Q: The target is RNA polymerase sigma-70 factor from Bacteroidota, possibly just one domain of it: MLINENIYHSLKVTFNEYYNSLCFFANSLINDQQAAEDIVEDMFLKLWEKEPDFSKHKNIKAALYIGVKNACLDYIKKRKNNRSQTNTLSYVLQQEQEDFILNEITRAEVLREAYAEMQKLPTECRKVMQLYYQHGLDHKLISAKLGVTVSTVKNQKARGLKILRKKLGTSFFYFLALVG

The starting minibinder is: SKEKEKLIKALKERIERITEAARAARIVVRAEARGEEPDVDVDDPDVKEAMEAVEELAEEKGAKTKEEYLEAVKQVMFDKVGETLKEIQEVKQ

The two are predicted to dock like this:
Amino acid sequence: MLINENIYHSLKVTFNEYYNSLCFFANSLINDQQAAEDIVEDMFLKLWEKEPDFSKHKNIKAALYIGVKNACLDYIKKRKNNRSQTNTLSYVLQQEQEDFILNEITRAEVLREAYAEMQKLPTECRKVMQLYYQHGLDHKLISAKLGVTVSTVKNQKARGLKILRKKLGTSFFYFLALVG
Amino acid sequence: SKEKEKLIKALKERIERITEAARAARIVVRAEARGEEPDVDVDDPDVKEAMEAVEELAEEKGAKTKEEYLEAVKQVMFDKVGETLKEIQEVKQ
């Protein structure tokens, strides 16, 4: 009932900022890309209907990841729910799952931050960085796609990494570990 | 009132149809990228509407890759759901 133009814009910014990282995180838990997307979309629909003013939330990032985590765990339980003995074993393994879950949240957030900073790079640098790190093309394929030399691709990638290191600080090293 | 409640219920059902059509559109985009037939009813009017909006947005943005088309699906879904939520809000006033 509280969606006006300002709230709608805030919803759009939040949705665009977190959608891909939440899907990456959900898929890391359930290994089902379509179901991961459905889970994330259903969570946003519920939030848009019930709590549309996200800008007032102290820690919207944590709330989004906790919400997606819980929905993923429910999805996993439903796939296994035909066996009561399985539920008992799930309690025993829960601590190891929580450490894994926290690690996957960290991975998703490092990637979200790095990709957000990539969007701010100078155009030619940005194109090379996105093709290399987001689309997985090697230097030769990027060279052919952009119509530039492999040496130019390597130079633009180095330029982009230098800028990212300055922008990301300590998160830069986690980013390299994830993609590297 | 009863009339408001019926309209709000219909608008919520439209959101469900928009969401299901967007899910179908993602299946279409991925299947076409693999050169396969999509496992959805492509003749469903909601799916056709979603795909037409996706193709229009994709052309506007110069989209070429599967990932760019999937981004278009996401934006089409968000925009259609947002418009419907605004209608619900207006009816409640």

A: All structures and binding outcomes here are computer predictions, not measurements.

Q: The first step is A22N, in the binder's helix 1, where alanine makes no steady target contact. Should I expect binding to stay intact or change?

A: It is predicted to change for the better. The asparagine has no steady partner either, so contacts don't explain the gain. A22N joins the parent sequence, the best design so far.

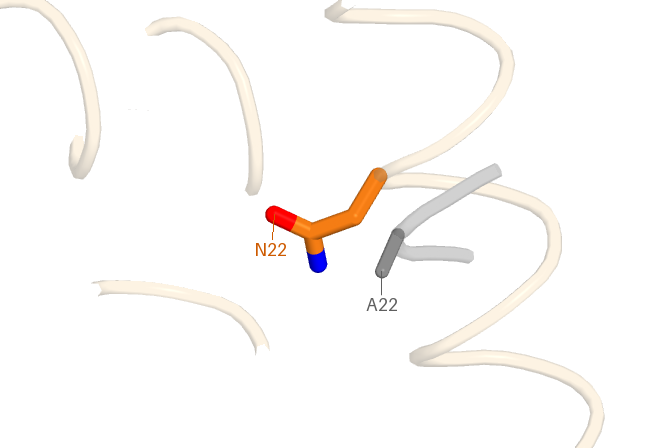
A22N, with no target residue near enough to draw; close-ups show old side chains in gray, new ones in orange and target residues in blue. Dashes in these pictures mark polar contacts in a single prediction; the text counts only contacts that most of the models share.

Q: Next is R23K/F78R. R23, in helix 1, forms salt bridges with target D38, E41 and D42 and hydrogen-bonds to D38's backbone. F78, in helix 3, rests against target L11, K12, F15 and W48. Which is predicted to bind more strongly, variant or parent?

A: The parent, by a wide predicted margin. The variant cannot be placed reliably. Lysine keeps the charge but offers fewer hydrogen bonds, while arginine brings charge into a largely hydrophobic patch; either could be responsible.

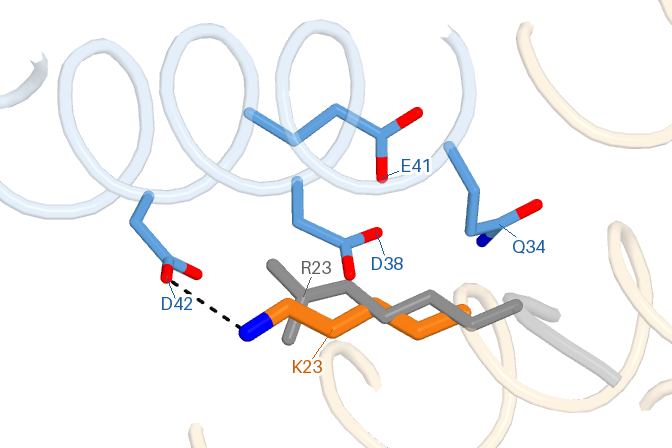
R23K beside target Q34, D38, E41 and D42.

Q: R23K/F78H alters the same acid-facing arginine and patch-filling phenylalanine. Variant and parent are predicted to bind about equally: true or false?

A: False; predicted binding is far worse, again with no trustworthy pose. Histidine keeps a ring but is smaller and more polar. Since R23K is present both times, its share remains unknown.

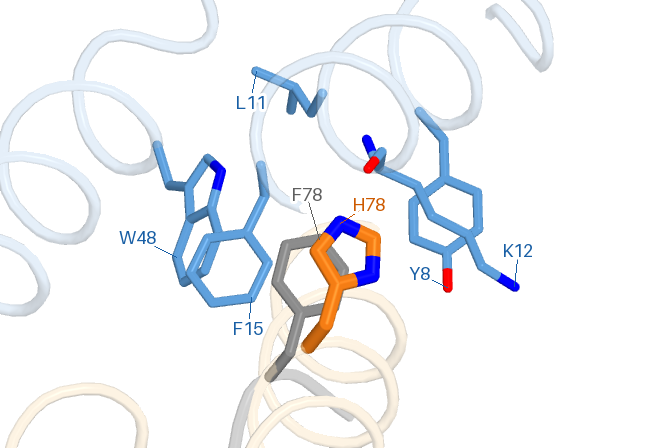
F78H among target Y8, L11, K12, F15 and W48.

Q: Is weaker binding expected from R23F alone, replacing the arginine that reaches target D38, E41 and D42?

A: Yes, much weaker binding is predicted, and the model finds no convincing arrangement. A hydrophobic ring cannot pair with carboxylates and probably hinders their access to water.

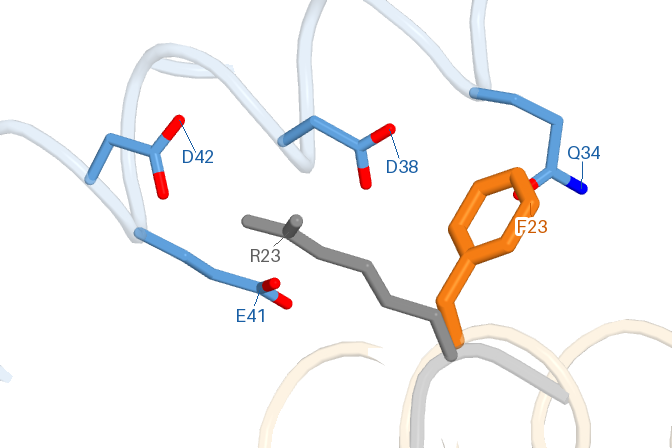
R23F overlaid on the parent's pose, near target D38, E41 and D42.

Q: In helix 1, R26 pairs with target E37, D38 and E41 and hydrogen-bonds to Q34, while R30 pairs with E37. Does R26L/R30L preserve predicted binding or change it?

A: It changes it greatly for the worse in the prediction, leaving the pose uncertain. Leucine suits a helix, but losing both positive charges likely leaves this acidic stretch short of partners.

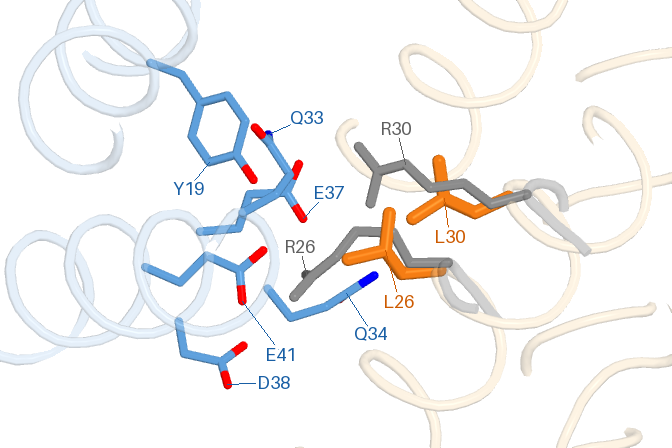
R26L/R30L overlaid on the parent's pose, facing target Q34, E37, D38 and E41.

Q: In helix 3, G82 has no steady contact and L85 leans on target W48. How does G82M/L85Y rank against the parent?

A: The variant appears stronger in the model. M82 nestles against target Y8, L11 and W48. Y85 lies against target W48 and E49 and hydrogen-bonds to L45's backbone, and binder D79 gains a hydrogen bond to target Y8. Fuller coverage of the hydrophobic patch probably helps, though neither substitution can be credited alone. Both are kept.

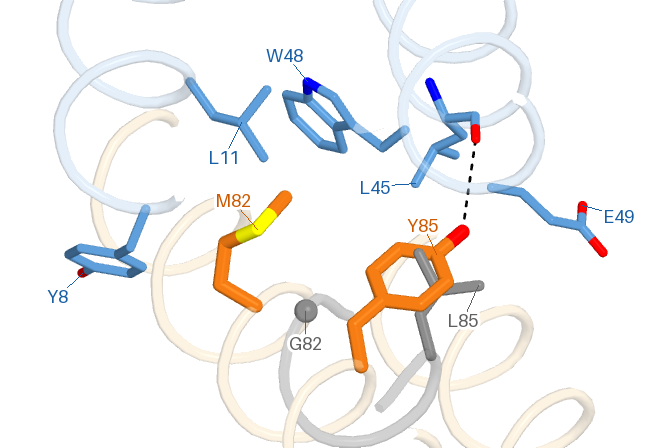
G82M/L85Y with target Y8, L11, L45, W48 and E49.

Q: R26Y/R30N/F78N replaces the arginines paired with target E37 and the ring set among target Y8, L11, K12, F15 and W48. True or false: modelled binding stays about equal?

A: False; it is computed to be far worse, with no dependable pose. Neutral polar groups cannot form salt bridges, and asparagine is small and polar for the hydrophobic patch, so both regions may suffer.

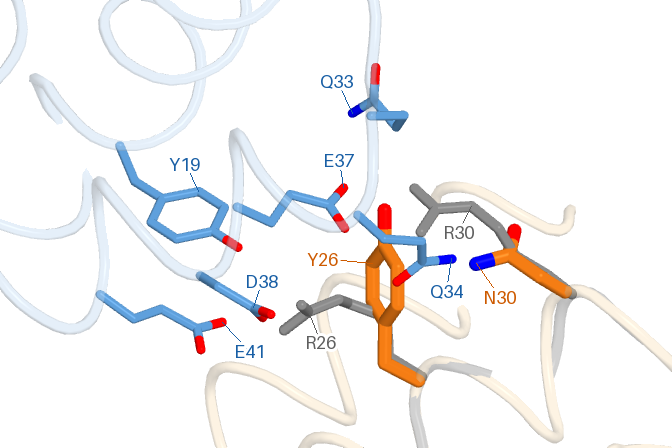
R26Y/R30N overlaid on the parent's pose, near target E37, D38 and E41.

Q: Besides R26 at the target's acids, helix 1 has I27 grazing target Q34, and helix 3 has M77 against target F15 and E41. Is R26E/I27Q/M77R predicted to bind less well?

A: Yes, a large loss is predicted, and the binder's placement is unresolved. Glutamate would face like charges and arginine would put charge beside target F15, but their effects cannot be separated from I27Q.

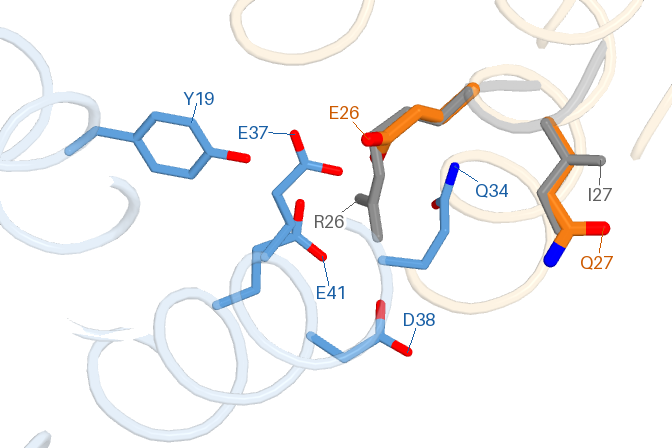
R26E/I27Q overlaid on the parent's pose, by target Q34, E37, D38 and E41.

Q: Binder K12, in helix 1, forms a salt bridge with target E49, and K86, in helix 3, just brushes target Y8. What should I expect from K12D/K86F?

A: A steep predicted decline, with no reliable complex to inspect. Aspartate would turn attraction to target E49 into repulsion, a plausible cause, although K86F may contribute.

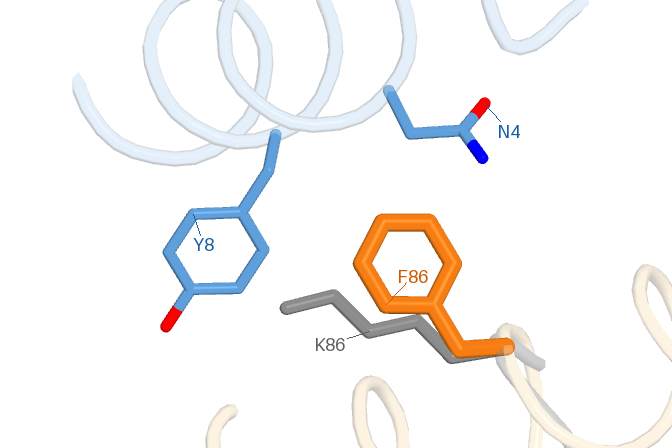
K86F overlaid on the parent's pose, beside target N4 and Y8.

Q: T19, in helix 1, sits against target L45. Which ranks higher, T19S or the parent?

A: Neither; they look equivalent in the prediction. Serine only skims target D42 and L45. Binder N22 gains a hydrogen bond to target E41, while R23 loses its links to E41 and D38's backbone. Threonine's methyl seems dispensable, but the parent stays unchanged.

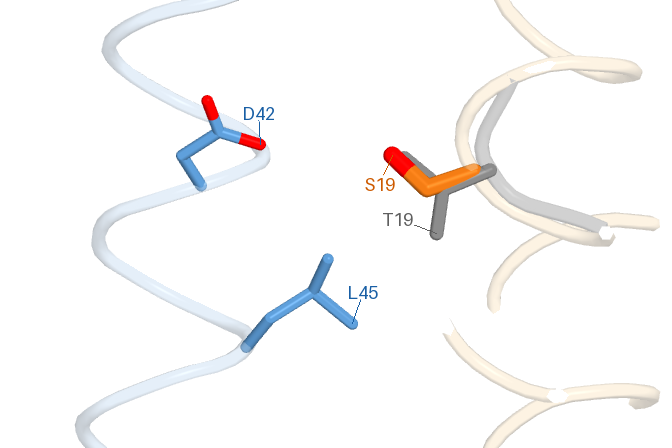
T19S next to target D42 and L45.

Q: R23Q/R26Y replaces the arginines that together engage target E37, D38, E41 and D42. The two designs are expected to bind about equally: true or false?

A: False; the variant is modelled as far weaker and has no credible pose. Both replacements can donate hydrogen bonds, which suggests that polarity without positive charge is not enough here.

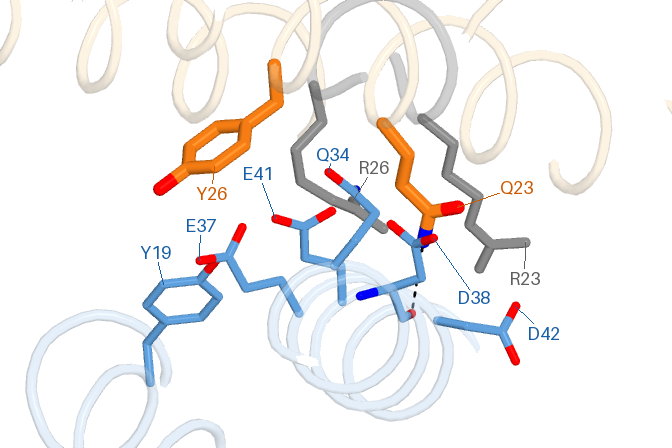
R23Q/R26Y opposite target E37, D38, E41 and D42.

Q: In helix 3, Q75 hydrogen-bonds to target N16, while F78 and M82 share target Y8, L11 and W48. Is weaker binding predicted for Q75M/F78A/M82R?

A: Yes, far weaker binding is expected, and no pose can be trusted. Methionine gives up the amide, alanine would leave a hollow, and arginine adds charge to a greasy surface. Any of these could matter.

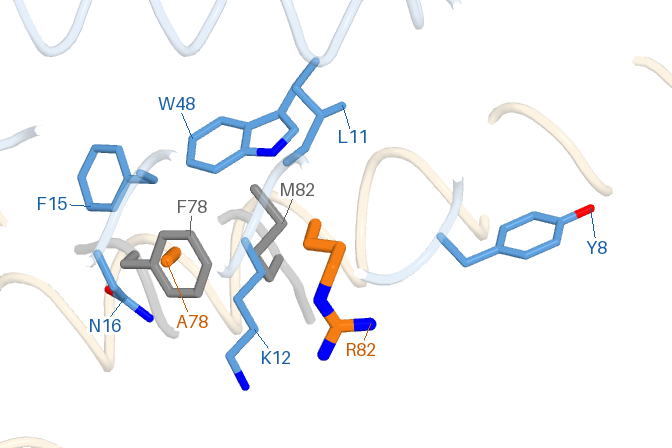
F78A/M82R near target Y8, L11, F15 and W48.

Q: R23N again replaces the arginine at target D38, E41 and D42. Is computed binding left intact or changed?

A: Changed for the worse, the model predicts. Asparagine merely grazes target Q34, and binder D79 loses its salt bridge with target K12. The short, neutral side chain apparently lacks the reach and charge to engage the acids.

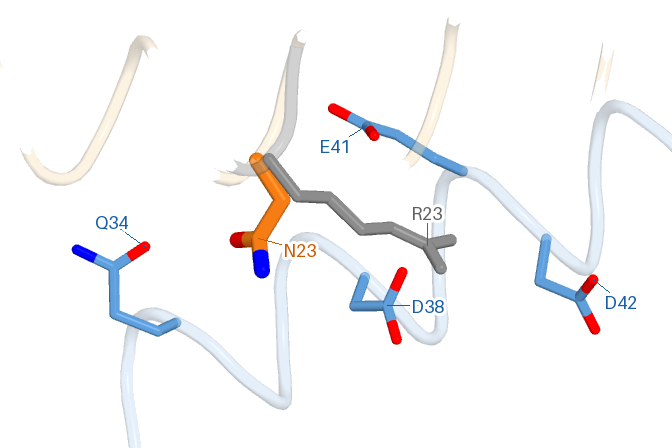
R23N with target Q34, D38, E41 and D42.

Q: K74, in helix 3, lies against target F15 and Y19. Rank K74I against the parent.

A: The parent is predicted to bind more strongly. Isoleucine touches the same rings, but binder M77 loses target F15. Binder K64 and Q93 pick up contacts with target K145 and L2 without making up the difference. Lysine's long, flexible chain may fit better than a branched one.

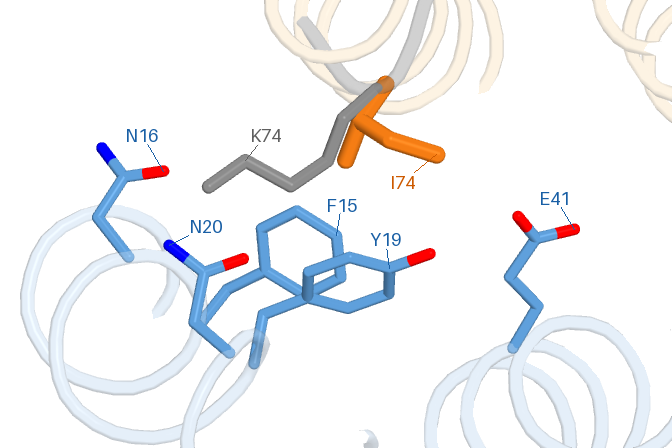
K74I against target F15 and Y19.

Q: M77 touches target F15 and E41, Y85 meets target W48, E49 and L45's backbone, and K92, late in helix 3, has no steady partner. True or false: M77R/Y85F/K92E is expected to bind about as well as the parent?

A: False; it is predicted to bind far worse. R77 forms salt bridges with target E41 and D42 but leaves F15, while binder R23 loses E41. F85 contacts target I3, L45, W48 and E49 without the backbone hydrogen bond, and E92 brushes target M1. The new salt bridges may simply displace an existing one at the cost of packing, though no substitution is isolated.

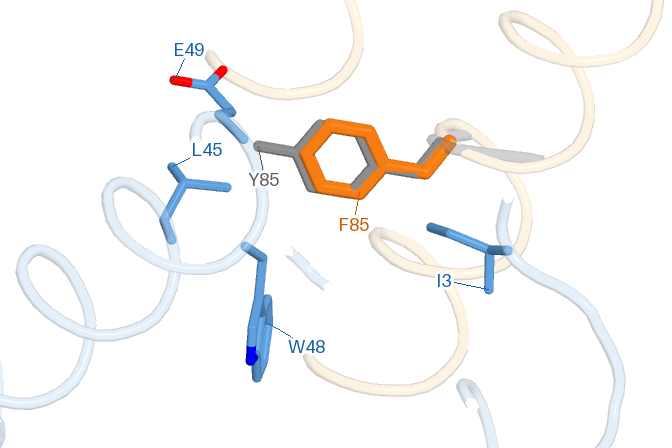
Y85F among target I3, L45, W48 and E49.

Q: E67, in helix 3, rests on target H135, and K74 on target F15 and Y19. Would E67L/K74S be expected to bind less well?

A: Yes, weaker binding is predicted. Both new residues keep those neighbours, but binder R23 loses its hydrogen bond to target D38's backbone. As with K74I, a shorter side chain at 74 may fit less well, though E67L could share the blame.

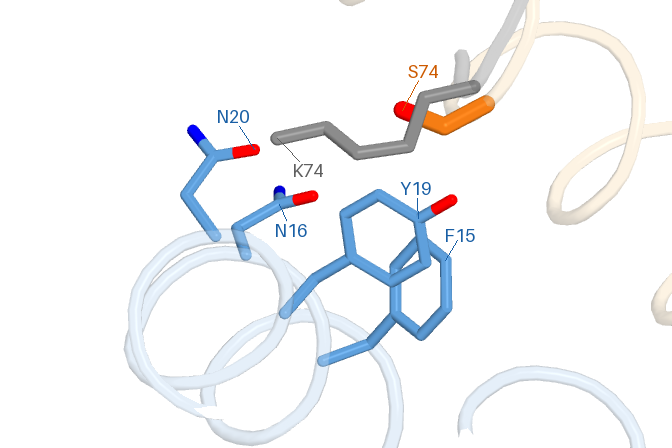
K74S beside target F15 and Y19.

Q: Binder K12 pairs with target E49, E68 in helix 3 touches target H135, and M77 meets target F15 and E41. Should I expect K12R/E68D/M77W to change binding?

A: Yes, for the better, according to the prediction. R12 keeps the salt bridge, D68 scarcely reaches target H135, and W77 spans target F15, E41, L45 and W48. Binder I15 takes over target L45 from T19, N22 hydrogen-bonds to target E41 as R23 lets go of it and of D38's backbone, and K64's backbone bonds to target K145. Tryptophan's broad ring is a plausible source of the gain, but it is not tested alone. All three are carried forward.

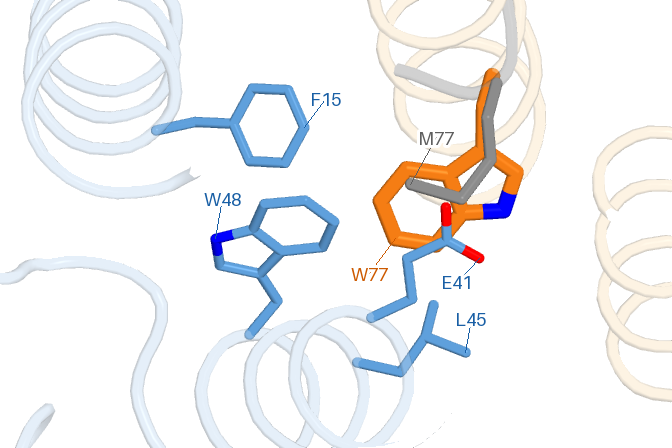
M77W with target F15, E41, L45 and W48.

Q: I15, in helix 1, touches target L45, R26 pairs with target E37, D38 and E41, and E71, in helix 3, skims target N16 and N20. Which is predicted to be stronger, I15F/R26E/E71M or the parent?

A: The parent, by a large computed margin. F15 of the binder only grazes target E49, M71 settles on target N16, and E26 sits close to the like-charged target E37. Binder R30 and N22 lose their links to target E37 and E41, although K74 now pairs with both. Losing the positive charge at 26 is a likely contributor, as in the other variants lacking this arginine, and repulsion may add to the cost.

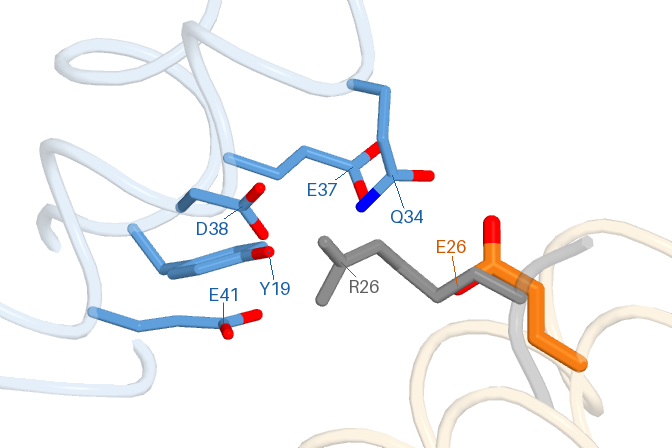
R26E facing target E37, D38 and E41.

Q: Which design is best overall?

A: The one carrying K12R/A22N/E68D/M77W/G82M/L85Y, with a confidently modelled interface and far better predicted binding than the start: SKEKEKLIKALRERIERITEANRAARIVVRAEARGEEPDVDVDDPDVKEAMEAVEELAEEKGAKTKEDYLEAVKQVWFDKVMETYKEIQEVKQ

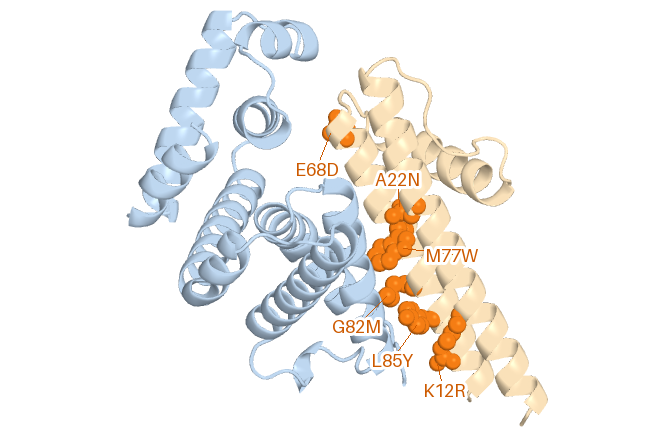
The whole final complex, with the target pale blue, the binder pale orange and side chains that differ from the start as orange spheres.

Q: What does this target want from a binder?

A: The predictions favor positive charge along helix 1: arginines at 23, 26 and 30 facing target E37, D38 and E41, and a basic residue at 12 for target E49. Of these, only R23 is tested singly. Asparagine is favored over alanine at 22, while 19 tolerates serine.

On helix 3, they favor large hydrophobic or aromatic side chains, W77, F78, M82 and Y85, which with V81 cover target Y8, L11, F15, L45 and W48. Tyrosine at 85 adds hydrogen bonds, and lysine is preferred at 74, against target F15 and Y19.

They disfavor neutral or acidic replacements for the basic residues, shorter side chains at 74, and charged, polar or small residues at 77, 78 and 82. Most of that evidence comes from combined substitutions, so it is firmer for each region than for any single position.